# Side-chain changes in a minibinder against an archaeal thioredoxin domain-containing protein

The target was a thioredoxin domain-containing protein from Archaea.

Target sequence: MEEARDPDAFRRIVLESPEPAVVMFWATWCPFCRRFKSEFERLRDELRARFVSVFLDDESNPLWEDYAVDVVPTIALFRDGEIIERENGVLGYGIDRAMARAFADRAVRRLSGGIGSQPR

Starting binder sequence: GPSRKELLAAQYAALSPEEFIEFAEYYLEEGILTEDEVRELAEEHARRNPGDYESPEEFLEDVEEMIEEVRSQ

Here is the predicted structure of the unmutated complex.
């Protein structure tokens, strides 16, 4: 599990990644982040992507605003420097297994390349 | 970004009183929260959750007892 503890590390590890990255935006003081940690690690077994924990402990970290992170934990799939799937935590609830499953299903579809063979 | 104090208050206010004490104790022991932060969070919890308590004073006393137990360790 890679760690990004400041905005420069986030840029190098996530934004400049040649591969897709699944990111957990979290803070060490967050009780719902602590509950979610094992489920985040379980997603790693299901997705072919880099897994990165991004520390938002510092309230002055610009990533709070840059990615509109209003609640932690929040998870997102990054590809080519952009979020392509996202699951926000719910205040007072966090991210449960069903929410994590829904995110994983969407991420698998995005990483697998598309919408079947229908003419478009 | 969001104030650490405001985000902490909102997240801790969403915990049950028992969960509050469990998480606050852990983060005090780890040095992630200060005693003053825990007291402020507890007061805010009591304010935001009047339906959670028959005795909010007892909750605040329980929190203070937990703080003193951690300090004595």
């Amino acid at each position: 599990m890679e760690e990004a503890r400041d905005p420069d590390a986030f840029r190098r590890i996530v934004l400049e990644s040649p591969e897709p990255a699944v990111v957990m935006f979290w803070a060490t003081w967050c009780p719902f982040c602590r509950r979610f940690k094992s489920e985040f690690e379980r997603l790693r077994d299901e997705l072919r992507a880099r897994f990165v924990s991004v520390f938002l402990d510092d309230e002055s970290n610009p990533l709070w605003e840059d990615y509109a992170v209003d609640v932690v934990p929040t998870i997102a799939l990054f590809r080519d420097g952009e979020i392509i799937e996202r699951e926000n935590g719910v205040l007072g609830y966090g991210i449960d297994r069903a929410m994590a499953r829904a995110f994983a299903d969407r991420a698998v579809r995005r990483l697998s390349g598309g919408i079947g063979s229908q003419p478009r | 970004g969001p104030s650490r104090k405001e985000l902490l208050a909102a997240q801790y206010a969403a915990l049950s009183p028992e969960e509050f004490i469990e998480f606050a104790e852990y983060y005090l022991e780890e040095g992630i929260l200060t005693e003053d932060e825990v007291r402020e969070l507890a007061e805010e919890h009591a304010r935001r959750n009047p339906g959670d308590y028959e005795s909010p004073e007892e909750f605040l006393e329980d929190v203070e007892e937990m703080i003193e137990e951690v300090r004595s360790q």

Every structure here was predicted, and every binding outcome was inferred from those models rather than measured.

## L8M

L8M, in helix 1 of the binder, left the predicted hold on the target tighter than that of the starting design. The start could not be placed reliably on the target, whereas the mutant settled with M8 against target W29. Methionine is unbranched and flexible, and may have fitted the indole ring more easily than leucine. This mutant became the template, the best design so far and the basis for further changes.

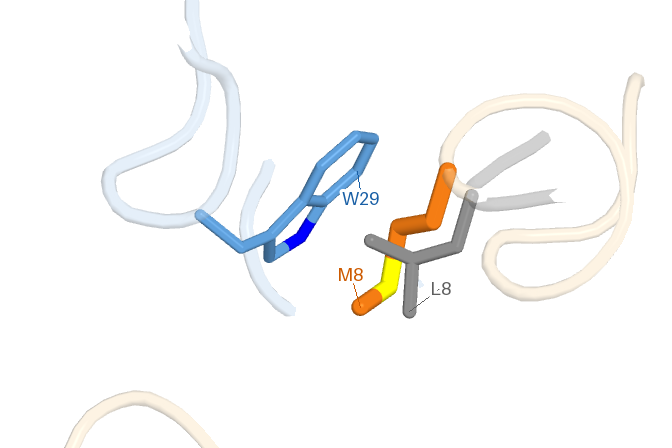
Binder change L8M beside target W29, with the old side chain in gray, the new one in orange and the target in blue. These views use one predicted model apiece and draw its polar contacts as dashes; the text counts only contacts that most of the models share.

## L7W

Predicted binding after L7W, also in helix 1, was far worse than that of the template. Binder L7 had rested against target W29 and W64, and with tryptophan there the model found no dependable binding position. The space beside those target rings probably had room for leucine but not for another indole. L7 was kept.

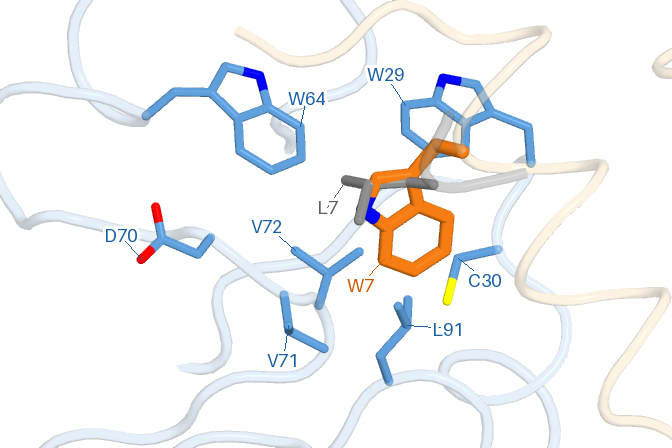
Binder change L7W with target residues including W29, W64, V71 and L91.

## M8R and F23H

The takeaway for M8R in helix 1 together with F23H in helix 2 was that modelled binding deteriorated sharply. In the template, binder M8 touched target W29, and binder F23 lay against target P31 and R34. With both hydrophobic side chains made polar, the binder no longer docked convincingly. This mutant alone could not divide the blame, and it was dropped.

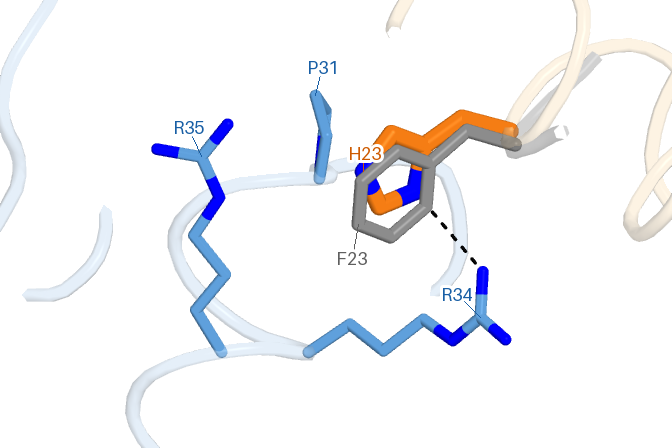
Binder change F23H with target P31, R34 and R35.

## Y12Q and F23W

Y12Q in helix 1 and F23W in helix 2 left the computed hold far looser than the template's. Binder Y12 had hydrogen-bonded to the backbone of target W29 and, along with binder F23, covered target P31. The mutant's placement was too uncertain to read contacts from. Glutamine may have fallen short of that backbone, or tryptophan may have crowded the site, but the effects were not separated. Neither change was kept.

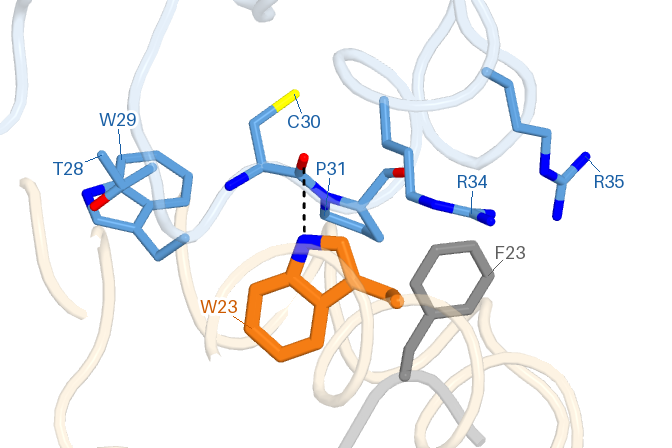
Binder change F23W with target T28 through P31, R34 and R35.

## F23H

With F23H alone, predicted binding was far worse than that of the template. Binder F23 had offered a nonpolar face to target P31 and R34, and the smaller, more polar histidine gave no trustworthy complex in this background. This change was therefore enough to account for the result of its pairing with M8R. The template stayed as it was.

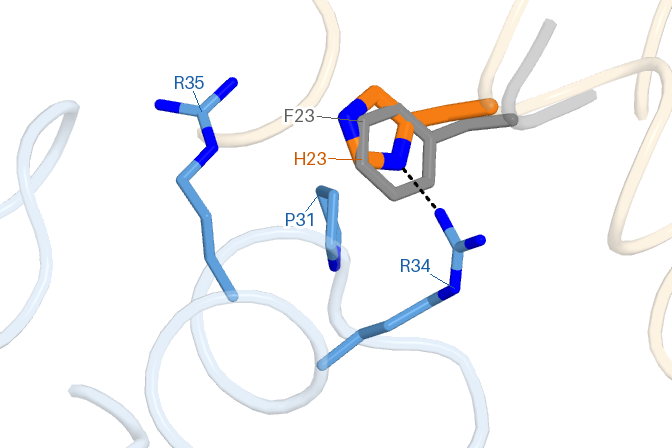
Binder change F23H near target P31, R34 and R35.

## A14K

For A14K, in helix 1, the upshot was that predicted binding deteriorated. Lysine touched target F32 and G92 just as alanine had, while binder P2 lost its contact with target D70. A long, charged side chain in a spot suited to a methyl group may have nudged the helix out of place. A14 was retained.

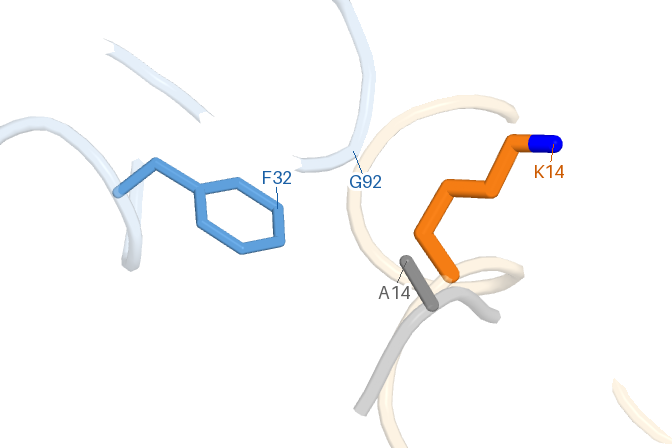
Binder change A14K with target F32 and G92.

## P2L and F23H

P2L, in the N-terminal loop, combined with F23H left the predicted hold far tighter than the template's. Binder P2 had touched target W64 and D70, whereas L2 met target L91. Binder H23 stayed against target P31 and R34 and added a hydrogen bond to that arginine. Elsewhere, binder Q11 reached target L91 and hydrogen-bonded to the backbone of target G92, and binder E22 formed a salt bridge with target R34.

Since F23H alone had fared badly, P2L made the difference between those two mutants, perhaps because removing the rigid proline let the binder reseat. P2L was not tried alone, so the share owed to histidine remained unknown. Both changes entered the template.

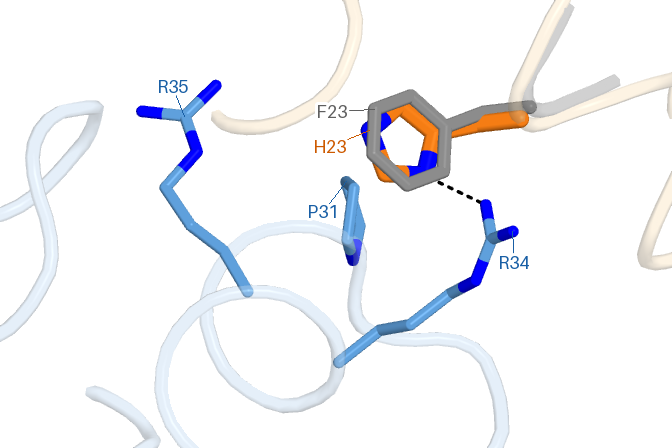
Binder change F23H alongside target P31, R34 and R35.

## I32K

Modelled binding after I32K, in the loop following helix 2, was far worse than that of the template. Binder I32 had touched target T28 and W29, but lysine kept only T28, and binder R4 also came away from target W29. The tryptophan seemed to need a compact hydrophobic neighbor on this side, so I32 stayed.

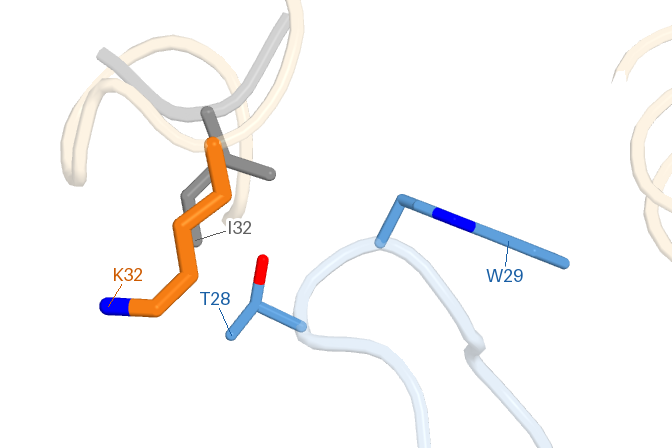
Binder change I32K with target T28 and W29.

## M8Y

The takeaway for M8Y was a steep deterioration in predicted binding. Where binder M8 had lain against target W29, tyrosine left the binder without a well-defined position on the target. A broad, rigid ring probably could not fit where the pliable methionine did. The change was discarded.

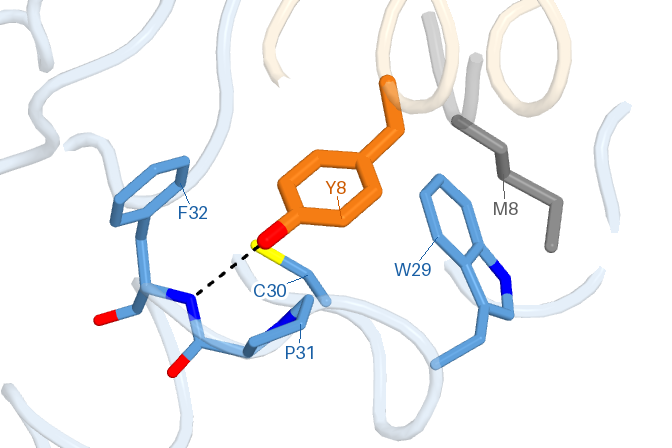
Binder change M8Y with target W29, C30, P31 and F32.

## M8R

M8R by itself left the expected hold far looser than the template's. Arginine still touched target W29, but its neighbors shifted. Binder R4 gave up target W29 and E59 for target W64 and a salt bridge to target E65, binder L7 picked up target V71, and binder E22 lost its bridge to target R34. The new contacts evidently did not compensate. Taken with leucine and tyrosine, this suggested that position 8 needed a side chain both unbranched and nonpolar. M8 remained.

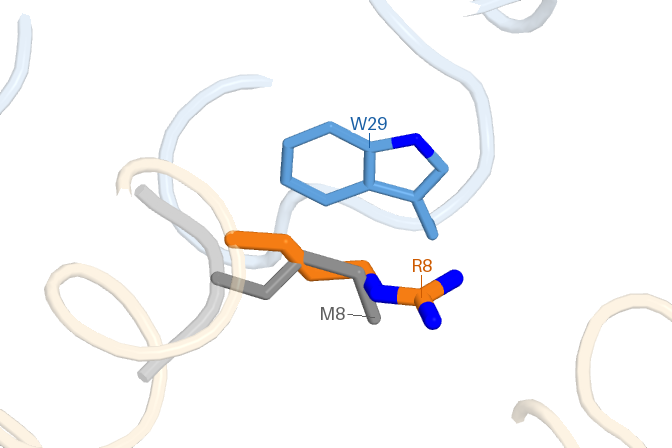
Binder change M8R beside target W29.

## Y27M

Predicted binding after Y27M, in helix 2, was far better than that of the template. Tyrosine had contacted target W29, P31 and R34 and hydrogen-bonded to the backbone of target C30, while methionine touched only W29. However, binder Q11 and Y12 now closed against target W29, and binder H23 hydrogen-bonded to its backbone. Removing the bulky ring plausibly let these neighbors gather around the tryptophan, outweighing the contacts lost. Y27M was carried into the template.

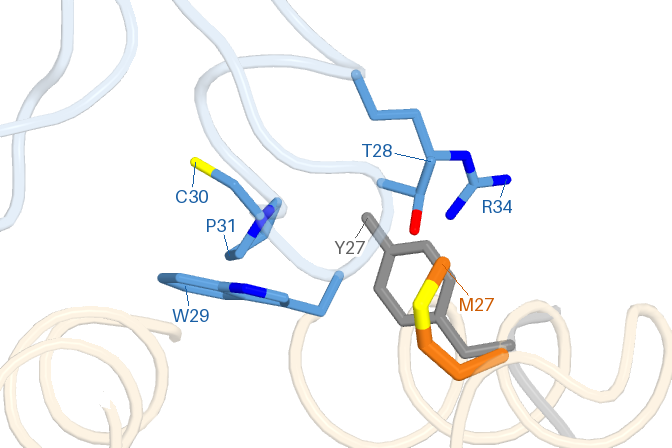
Binder change Y27M with target T28, W29, C30, P31 and R34.

## E22Q

For E22Q, in helix 2, the result was that computed binding deteriorated. Binder E22 had formed a salt bridge with target R34, and glutamine made no lasting contact with the target. As the two side chains are nearly the same size, the loss most likely came from removing the charge. E22 was kept.

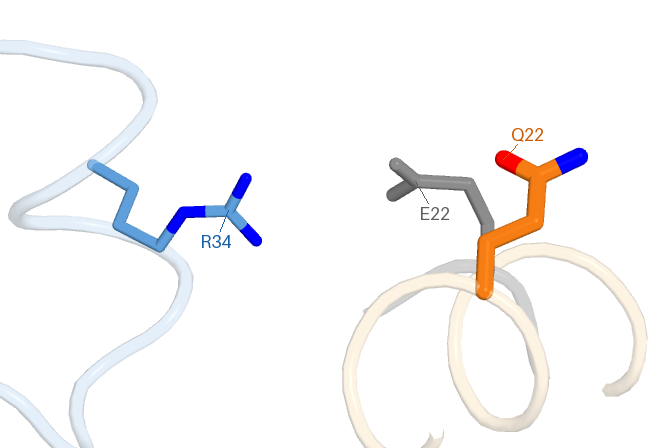
Binder change E22Q beside target R34.

## R4E

R4E, in helix 1, left the predicted hold about as it was. Binder R4 had touched target E59 and hydrogen-bonded to it through the binder's own backbone. Glutamate lay against target W29, E59 and W64, with hydrogen bonds to W29 and the backbone of E59, and binder L7 gained target V71. The added contacts did not explain the level result, though a positive charge appeared unnecessary here. The template kept R4.

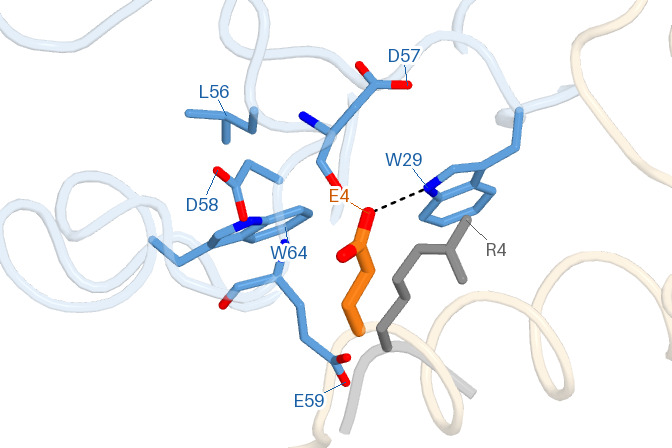
Binder change R4E with target W29, L56 through E59, and W64.

## Y26M and M27S

After Y26M and M27S, adjacent in helix 2, modelled binding was worse than that of the template. Binder M26 preserved the tyrosine's contact with target R34, while S27 exchanged contact with target W29 for a hydrogen bond to that arginine. Binder Q11 and Y12 stopped leaning on target W29, and Q11 lost its bond to the backbone of target G92. Binder R4 regained target W29, and the backbone of binder H23 bonded to target R34. Thinner cover around the tryptophan was a plausible cause, but neither change was isolated, and neither was kept.

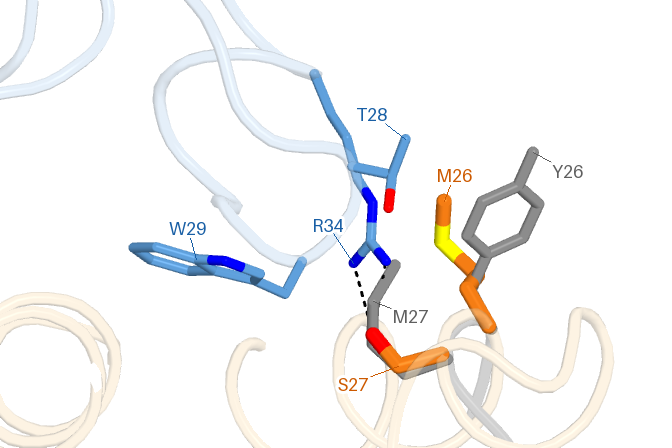
Binder changes Y26M and M27S with target T28, W29 and R34.

## L2I

The takeaway for L2I, in the N-terminal loop, was that predicted binding held steady. Leucine had touched target L91, and isoleucine touched target D70 instead. This suggested that the earlier effect of P2L did not depend on reaching target L91 in particular. L2 stayed in the template.

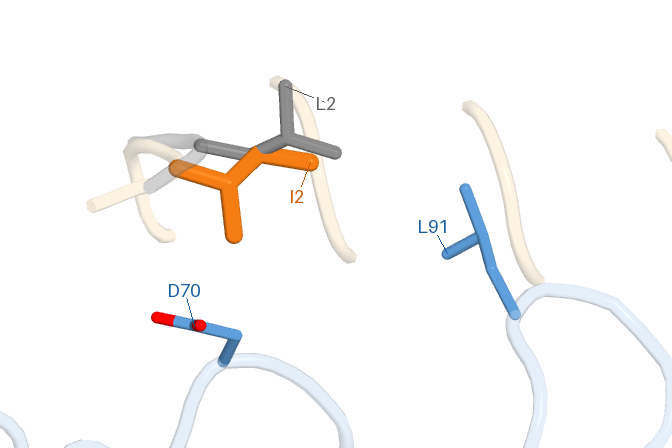
Binder change L2I with target D70 and L91.

## E19L

E19L, in helix 2, left the computed hold looser than the template's. Binder E19 had paired with target R35 in a salt bridge, whereas leucine found no consistent partner. Binder Q11 and Y12 also lost their packing against target W29, and binder H23 its bond to that residue's backbone. New contacts from binder R4 to target W29 and from binder M27 to target T28 apparently could not make up for this. E19 was retained.

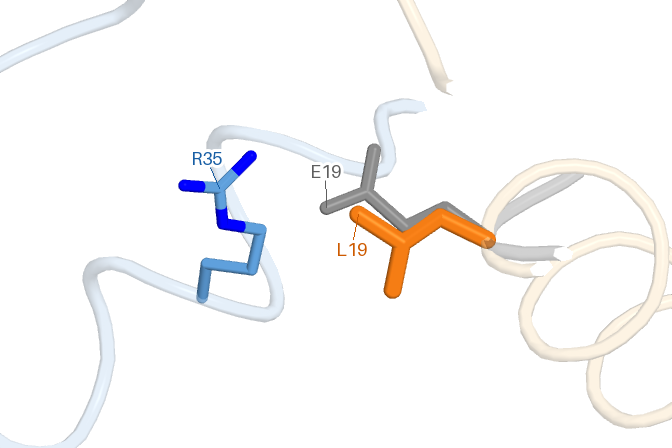
Binder change E19L beside target R35.

## E19D

Predicted binding after E19D was on par with that of the template. Aspartate, though shorter by a methylene group, maintained the salt bridge to target R35. Set against E19L, this implied that charge mattered more than length at binder position 19. The template was unchanged.

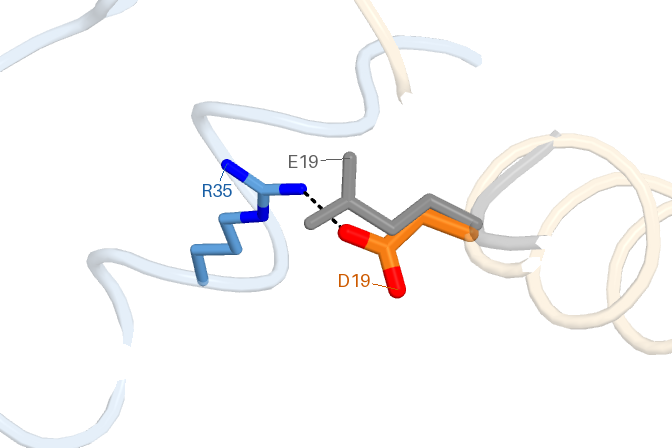
Binder change E19D beside target R35.

## Y12N

For Y12N, in helix 1, the upshot was that modelled binding deteriorated. Asparagine still touched target P31 but lost the tyrosine's packing against target W29 and the hydrogen bond to its backbone. Binder H23 no longer rested against target R34, although binder R4 regained target W29. Asparagine can form hydrogen bonds but probably lacked the reach and surface of the phenol ring. Y12 was kept.

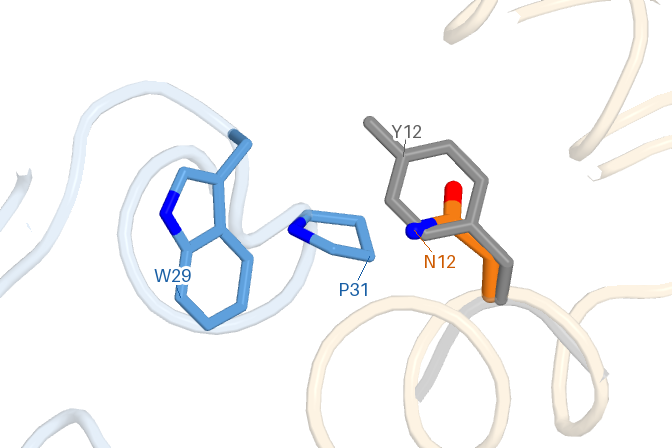
Binder change Y12N with target W29 and P31.

## The final design and what the target wants

The best design overall carried P2L, L8M, F23H and Y27M. It was predicted to bind far better than the start, with a confidently modelled interface.

Final binder sequence: GLSRKELMAAQYAALSPEEFIEHAEYMLEEGILTEDEVRELAEEHARRNPGDYESPEEFLEDVEEMIEEVRSQ

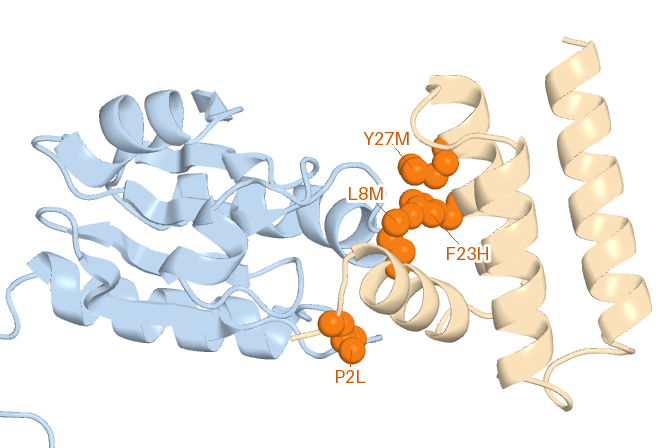
The whole final complex, with the target in pale blue, the binder in pale orange and the side chains that differ from the start as orange spheres.

Above all, the predictions favored a close, largely hydrophobic enclosure of target W29, built from binder L7, M8, Q11, Y12, M27 and I32. Flexible methionine suited positions 8 and 27, aliphatic side chains suited 7 and 32, and tyrosine gave position 12 both surface and a hydrogen bond to the target backbone. Binder Q11 also bonded to the backbone of target V72 and G92, though it was never varied. Beside target F32 and G92, a small alanine was preferred to lysine at binder position 14.

Along helix 2, the models favored acids facing the target's arginines: glutamate at binder position 22 for R34, and glutamate or aspartate at 19 for R35. Binder H23 linked target W29 and R34, but was favored only once binder P2 was replaced, with leucine and isoleucine serving about equally. Binder position 4 tolerated either charge.

The predictions argued against large rings at binder positions 7, 8 and 27, positive charges at 8, 14 and 32, a short side chain at 12, and loss of the acid at 19 or 22.